# Review of a nanobody interface with bacterial glutaredoxin

The starting design was a 116-residue nanobody (VHH) that sat against a bacterial glutaredoxin using all three CDRs and part of its framework. All structures and binding outcomes here were predicted by computer, not measured.

Target sequence: MKKVTIYSRTGCHLCEIAIDKVKSVKNEFNFDLQIKLIDNSLDLEKEYGEQVPVIMIDDKVHDYWRVDLERFIEAIKS

Starting nanobody: EVQLVESGGGLVQPGRSLTLSCAASGFSVSDGSMGWYRQAPGKQRELVAAIDEKETYYADSVKGRFTISRDNAKNSIYLQMNSLRPEDTALYYCAAMPYTTREMYWGQGTQVTVSS

This is the structural model for those sequences.
Amino acid sequence: MKKVTIYSRTGCHLCEIAIDKVKSVKNEFNFDLQIKLIDNSLDLEKEYGEQVPVIMIDDKVHDYWRVDLERFIEAIKS
Amino acid sequence: EVQLVESGGGLVQPGRSLTLSCAASGFSVSDGSMGWYRQAPGKQRELVAAIDEKETYYADSVKGRFTISRDNAKNSIYLQMNSLRPEDTALYYCAAMPYTTREMYWGQGTQVTVSS
């Protein structure tokens, strides 16, 4: 079962769109989803703050800024 | 080697327009996501616009004024900036994430200054 992590920030519109897209396919495809806010961590802000949303699959960067559902589903199924 | 070269920045008056260009080499712009960031003095770099083969995105602060576009034949992206405001003053960076590397690459930046 793949682990999907989305690094996000409070008030981030792109992050909300990316999260909504990933959630929209969670009922059809089986994966673990964690949403991690960077707002409370200086280390996470430094690492991801300019790039959010950062979409990780099994601790590897899958995409930045948005989710393309076709590419995301292909990555989850592989 | 992935390289991004921005051009088209300058000094303009409020309400005027500029077009930024970013020429890419080392990958095809059709095989990655591309975007424009900006960094004003004393502020964090922020994503302004992004494009892939299916969709575009714009920050709320520029929506309706800025347009990102892509020319696959010239391996370039553009940012058309209309109705410029003093708060658009920043160093503008081209950014790319080629799908083969899934790493973000940056250009050197081009300065846009909006002042009367």
């Amino acid at each position: 079962m793949k682990k999907v992590t989305i690094y996000s920030r409070t008030g981030c519109h792109l992050c909300e769109i990316a999260i909504d897209k990933v959630k929209s396919v969670k009922n059809e495809f089986n994966f673990d989803l964690q949403i991690k806010l960077i707002d409370n961590s200086l280390d996470l802000e430094k690492e991801y703050g300019e790039q959010v949303p950062v979409i990780m699959i099994d601790d590897k960067v899958h995409d930045y800024w948005r989710v393309d559902l076709e590419r995301f589903i292909e990555a989850i199924k592989s | 080697e992935v390289q991004l070269v921005e051009s088209g920045g300058g000094l303009v008056q409020p309400g005027r327009s500029l077009t930024l260009s970013c020429a890419a080499s080392g990958f095809s712009v059709s095989d990655g996501s591309m975007g424009w960031y900006r960094q004003a003095p004393g502020k964090q770099r922020e994503l302004v616009a992004a494009i892939d083969e299916k969709e575009t995105y714009y920050a709320d602060s520029v929506k309706g004024r800025f347009t990102i576009s892509r020319d696959n034949a010239k391996n370039s992206i553009y940012l058309q900036m209309n109705s410029l405001r003093p708060e658009d003053t920043a160093l503008y960076y081209c950014a790319a994430m080629p799908y083969t590397t899934r790493e973000m690459y940056w250009g050197q930046g081009t300065q846009v200054t909006v002042s009367s």

Numbering is sequential along each chain. Binder residues S33, Y37, L47, A50, A95 and M104 surrounded target W65, while framework Y37 and R45 met target E50. In CDR2, D52 formed salt bridges with target R66 and R71, K54 with target D68 and E70, and E55 with target K21; Y57 lay against target L14. In CDR3, M97 covered target D63 and Y64, Y99 hydrogen-bonded to target R66 and R71, and R102 reached target H62.

Each variant was built on the best design so far, called the reference. Substitutions always refer to the binder.

## 1. S33Y and R102T

The S33Y, R102T variant was predicted to be detrimental. S33 had rested on target W65 and hydrogen-bonded to target R66, while R102 had bonded to the backbone of target H62. The variant could not be placed reliably, leaving the cause unresolved, and the starting design remained the reference.

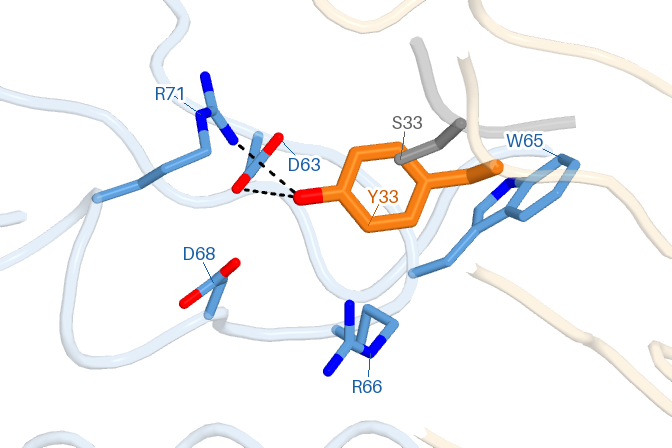
S33Y near target W65 and R66, with the old side chain gray, the new one orange and target residues blue. These views use one predicted model apiece and draw its polar contacts as dashes; the description keeps to bonds found in a majority of the models.

## 2. K54I and Y99Q

For K54I with Y99Q, the computation gave weaker binding. Isoleucine could not keep the lysine's salt bridges to target D68 and E70, and glutamine lacked the ring that had lain on target R71. Either loss could have mattered, but no dependable structure emerged, and both substitutions were dropped.

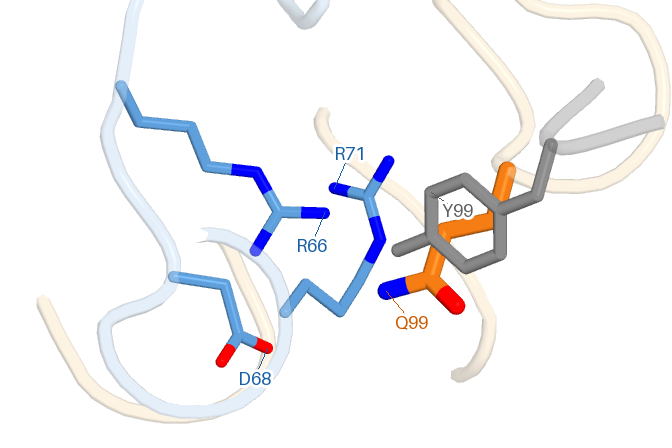
Y99Q beside target R66, D68 and R71.

## 3. R102S and M104F

Compared with the reference, the binder carrying R102S and M104F showed a gain in predicted affinity. F104 met the same target residues as the methionine had: Q51, Y64 and W65. S102 gave up the backbone hydrogen bond to target H62 and only grazed target V61, H62 and Y64. Target R71 also lost its salt bridge with binder D52 and its hydrogen bond with binder Y99.

A rigid ring may have suited the target's aromatic pair well enough to outweigh these losses, although neither substitution was tested alone. Both were carried forward.

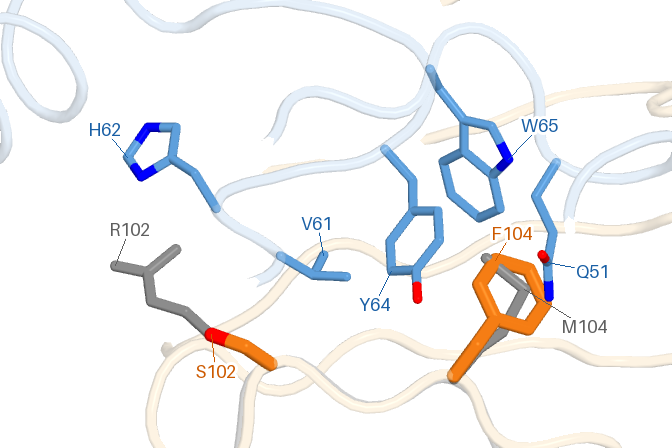
M104F and R102S with target Q51, V61, H62, Y64 and W65.

## 4. S33R and Y99P

The predicted verdict on S33R with Y99P was unfavorable, and the reference stood. Both original residues had hydrogen-bonded to target R66. No trustworthy pose was obtained, but arginine may have brought a repelling charge near that residue, while proline removed the tyrosine ring and could have distorted CDR3.

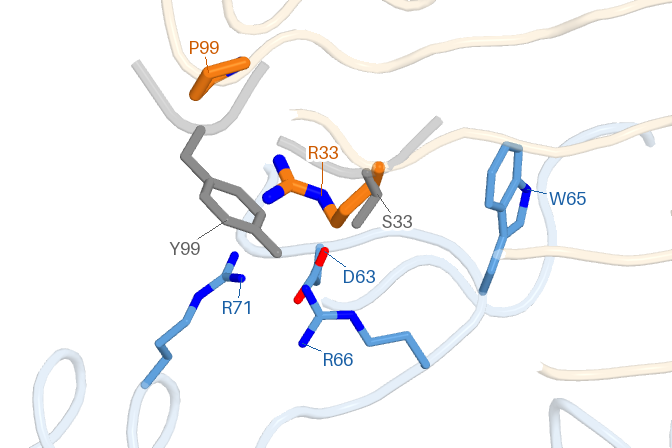
S33R and Y99P near target D63, W65, R66 and R71.

## 5. E55D and M97Y

Binding was computed to weaken with E55D and M97Y, so neither was kept. In the reference, E55 had only brushed target K21 and R66, whereas M97 had packed against target D63 and Y64. A tyrosine hydroxyl might have been hard to accommodate there, but the variant's placement was too uncertain to tell.

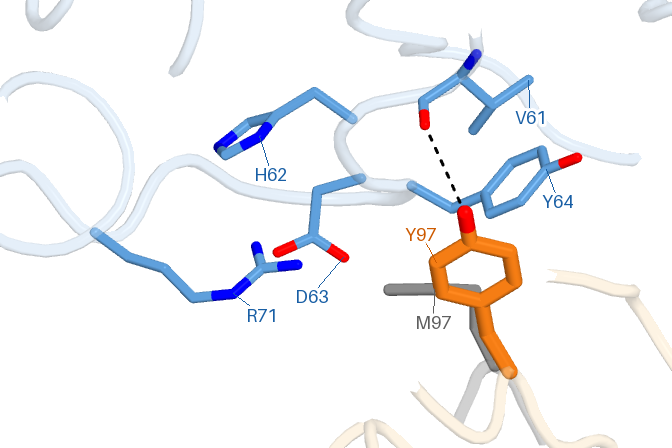
M97Y alongside target V61, H62, D63 and Y64.

## 6. E55T and Y57V

Against the reference, the binder with E55T and Y57V showed a large loss of predicted affinity and was set aside. E55 had made only marginal contact, while Y57 had covered target L14. Valine may have been too short to reach that leucine, though there was no reliable complex to confirm this.

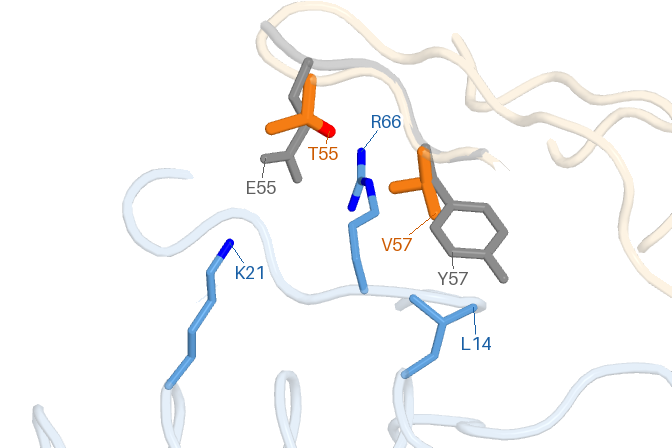
Y57V and E55T laid onto the earlier design's pose, near target L14, K21 and R66.

## 7. S33I and Y99L

The S33I, Y99L variant was rated detrimental in the prediction and was not retained. Neither aliphatic side chain could donate or accept the hydrogen bonds that S33 and Y99 had made with target R66. That offered a possible explanation, but the new contacts could not be established.

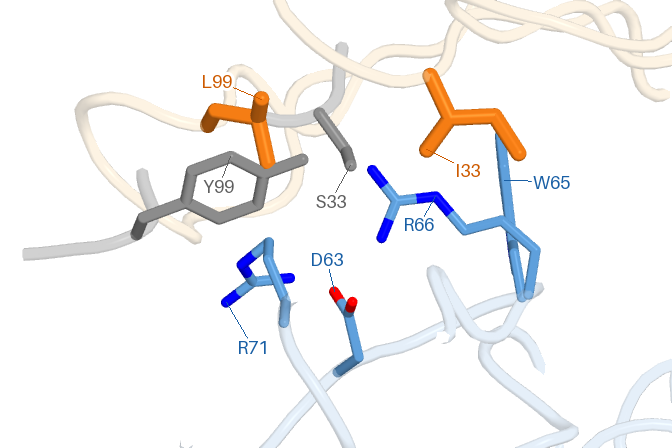
S33I and Y99L with target D63, W65, R66 and R71.

## 8. G35Y and Y57R

The calculation for G35Y with Y57R indicated weaker binding, leaving the reference unchanged. G35 had just touched target W65, so a tyrosine there may have crowded the indole. Arginine also put a charge where Y57 had met hydrophobic target L14. Both ideas remained conjecture, since the variant found no convincing pose.

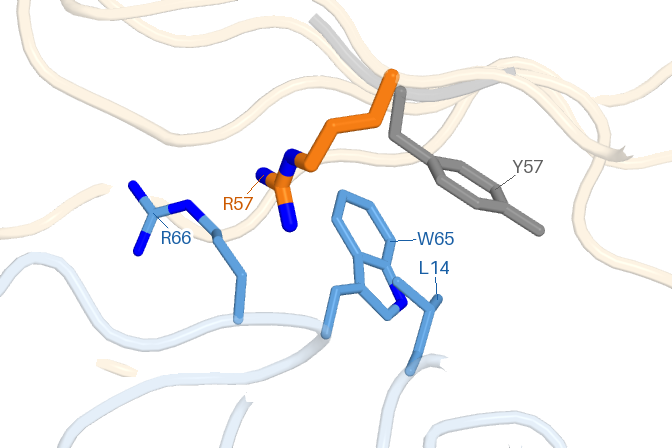
Y57R laid onto the earlier design's pose, beside target L14, W65 and R66.

## 9. A95P and F104Y

Relative to the reference, A95P with F104Y brought a steep fall in modelled affinity, and the pair was discarded. A95 had lightly touched target W65, and F104 had sat against target Q51, Y64 and W65. The new geometry was uncertain. Proline could have disturbed the strand entering CDR3, or the added hydroxyl could have been buried without a partner.

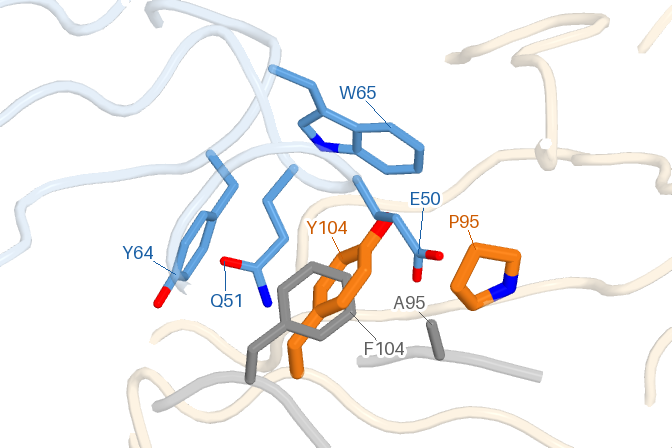
F104Y and A95P near target E50, Q51, Y64 and W65.

## 10. E55Q and Y99D

The E55Q, Y99D variant was predicted to harm binding and went no further. E55 had been peripheral, but Y99 had bonded to target R66 and leaned on target R71. Although aspartate might seem a natural partner for arginines, the result suggested that charge could not replace the tyrosine's reach and flat surface. No secure pose was available to check this.

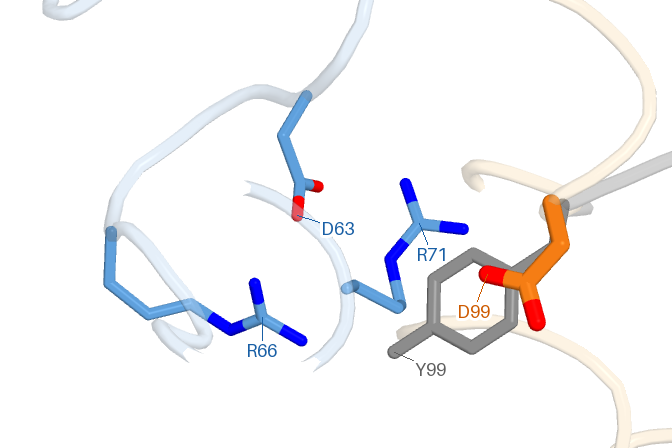
Y99D laid onto the earlier design's pose, with target D63, R66 and R71.

## 11. S28T and M97F

For S28T with M97F, computed binding was much tighter. Position 28 had no steady target contact before or after. F97 kept the methionine's contacts with target D63 and Y64 and extended them to target V61 and H62. Elsewhere, binder A95 settled against target W65, and binder S33 lost its hydrogen bond to target R66.

Broader coverage of the target strand by a flat, nonpolar ring was the likeliest explanation, though a contribution from T28 could not be excluded. Both substitutions entered the reference.

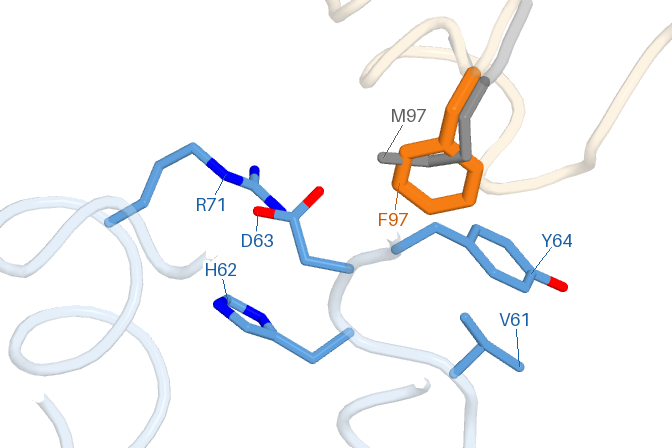
M97F beside target V61, H62, D63 and Y64.

## 12. S33L and A50F

Compared with that reference, the binder carrying S33L and A50F showed a large gain in predicted affinity. The two small residues had packed only against target W65. L33 now spanned target Y64, W65 and R66, and F50 reached target L14, W65 and R66. Binder D52 stopped packing against target R66 and came near the like charge of target D68, and a salt bridge between binder E55 and target K21 was lost.

The larger hydrophobic side chains plausibly filled space around the tryptophan, more than repaying those costs. The pair was carried forward.

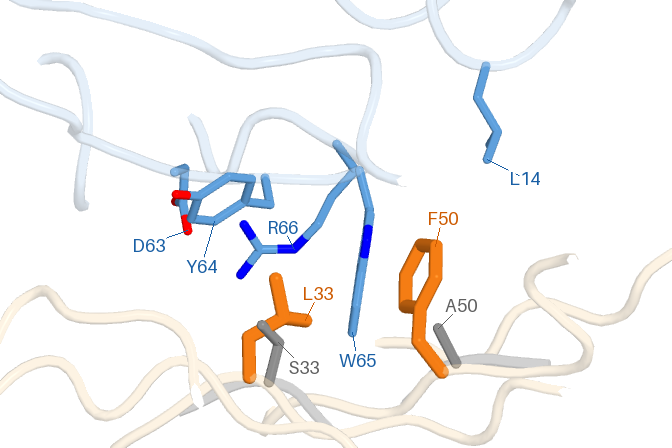
S33L and A50F with target L14, Y64, W65 and R66.

## 13. L33Y and E53D

The predicted effect of L33Y with E53D was inconsequential. Y33 still packed against target W65 and R66, added contact with target D63, and hydrogen-bonded to that aspartate and the backbone of target Y64. Position 53 made no steady contact in either form. Binder E55 regained its bridge to target K21 and binder D52 no longer lay close to target D68, but binder F97 lost its packing against target V61 and D63. The polar gains and packing losses appeared to cancel, and the reference was kept.

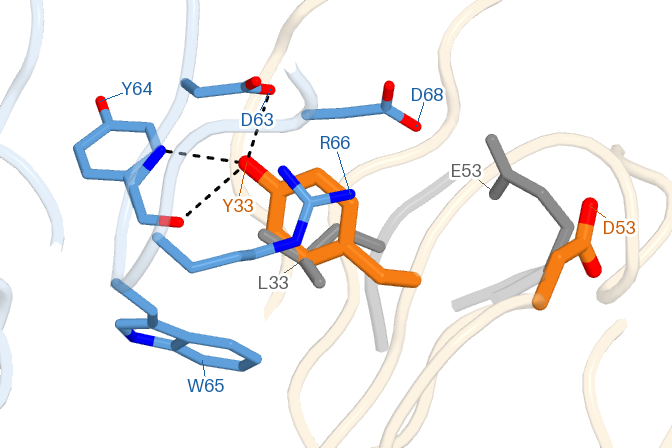
L33Y and E53D with target D63, Y64, W65, R66 and D68.

## 14. F50A and F97G

Far weaker binding was computed for F50A with F97G, and neither was adopted. The pair stripped away one ring that had contacted target L14, W65 and R66 and another that had covered target V61 through Y64. The variant could not be positioned with confidence, but the outcome was consistent with one or both rings supporting the interface.

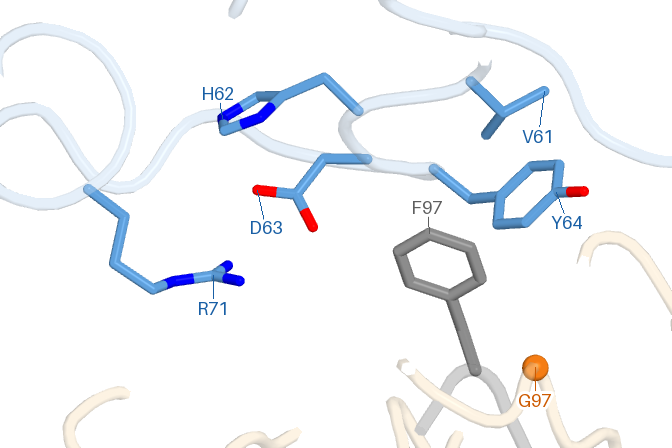
F97G near target V61, H62, D63 and Y64.

## 15. L33Y and Y57I

Against the reference, the binder with L33Y and Y57I showed a large drop in expected affinity and was rejected. L33 had lain across target Y64, W65 and R66, and Y57 on target L14; their replacements could not be reliably located. Because L33Y had been tolerated alongside E53D, suspicion fell mainly on Y57I, whose branched side chain may have covered the leucine poorly.

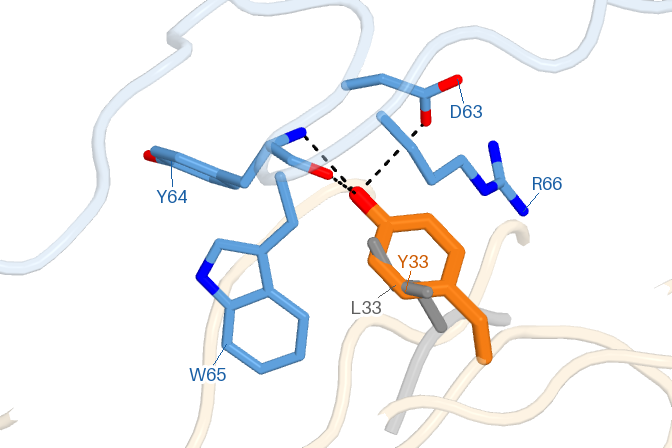
L33Y beside target D63, Y64, W65 and R66.

## 16. D52E and E55W

The D52E, E55W variant was predicted to be strongly detrimental, so the reference stood. E52 kept the salt bridge to target R66 and added packing against it, while staying near the negative charge of target D68. Where E55 had skimmed target K21 and R66, W55 pressed against target L14, I17 and R66. Binder K54 lost its packing against target D68. These contacts, mostly gains, did not explain so large a decline.

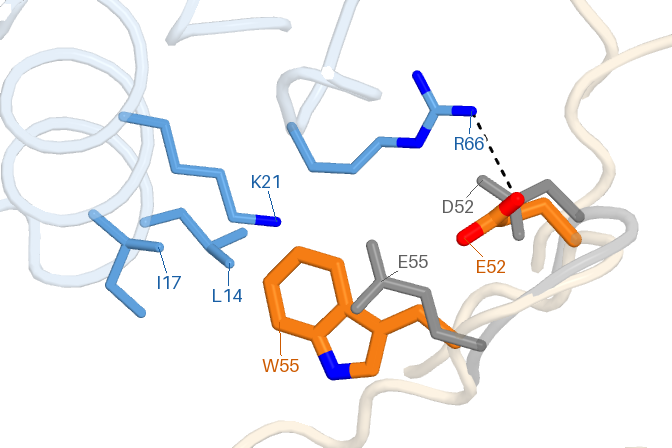
D52E and E55W with target L14, I17, K21 and R66.

## The resulting design and what the target favored

The best design came from variant 12. It carried S28T, S33L, A50F, M97F, R102S and M104F, had a confidently modelled interface, and was predicted to bind far better than the start.

Final nanobody: EVQLVESGGGLVQPGRSLTLSCAASGFTVSDGLMGWYRQAPGKQRELVAFIDEKETYYADSVKGRFTISRDNAKNSIYLQMNSLRPEDTALYYCAAFPYTTSEFYWGQGTQVTVSS

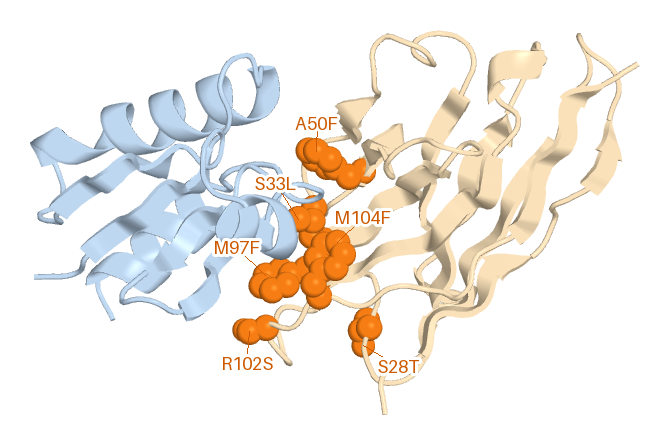
The final complex, with the target pale blue, the binder pale orange and side chains that differ from the start as orange spheres.

The predictions favored hydrophobic enclosure of target W65 and the adjoining V61 to Y64 strand, with phenylalanine at binder positions 50, 97 and 104 and leucine at 33, where tyrosine was also tolerated in one pairing. Binder L47 and A95 completed that enclosure, and Y37 and R45 held target E50, though Y37, R45 and L47 were never varied. At the rim, the preferred designs kept binder Y57 on target L14, Y99 against target R66 and R71, D52 paired with target R66, and K54 paired with target D68 and E70.

The predictions disfavored variants that replaced binder Y57 or Y99, removed the rings at 50 and 97, put tyrosine at 35, 97 or 104, introduced proline at 95, or enlarged 52 and 55 together. Since substitutions always came in pairs, each single-position lesson remained an inference. Overall, the predictions favored close nonpolar packing around the target's tryptophan, even at the price of some hydrogen bonds and salt bridges.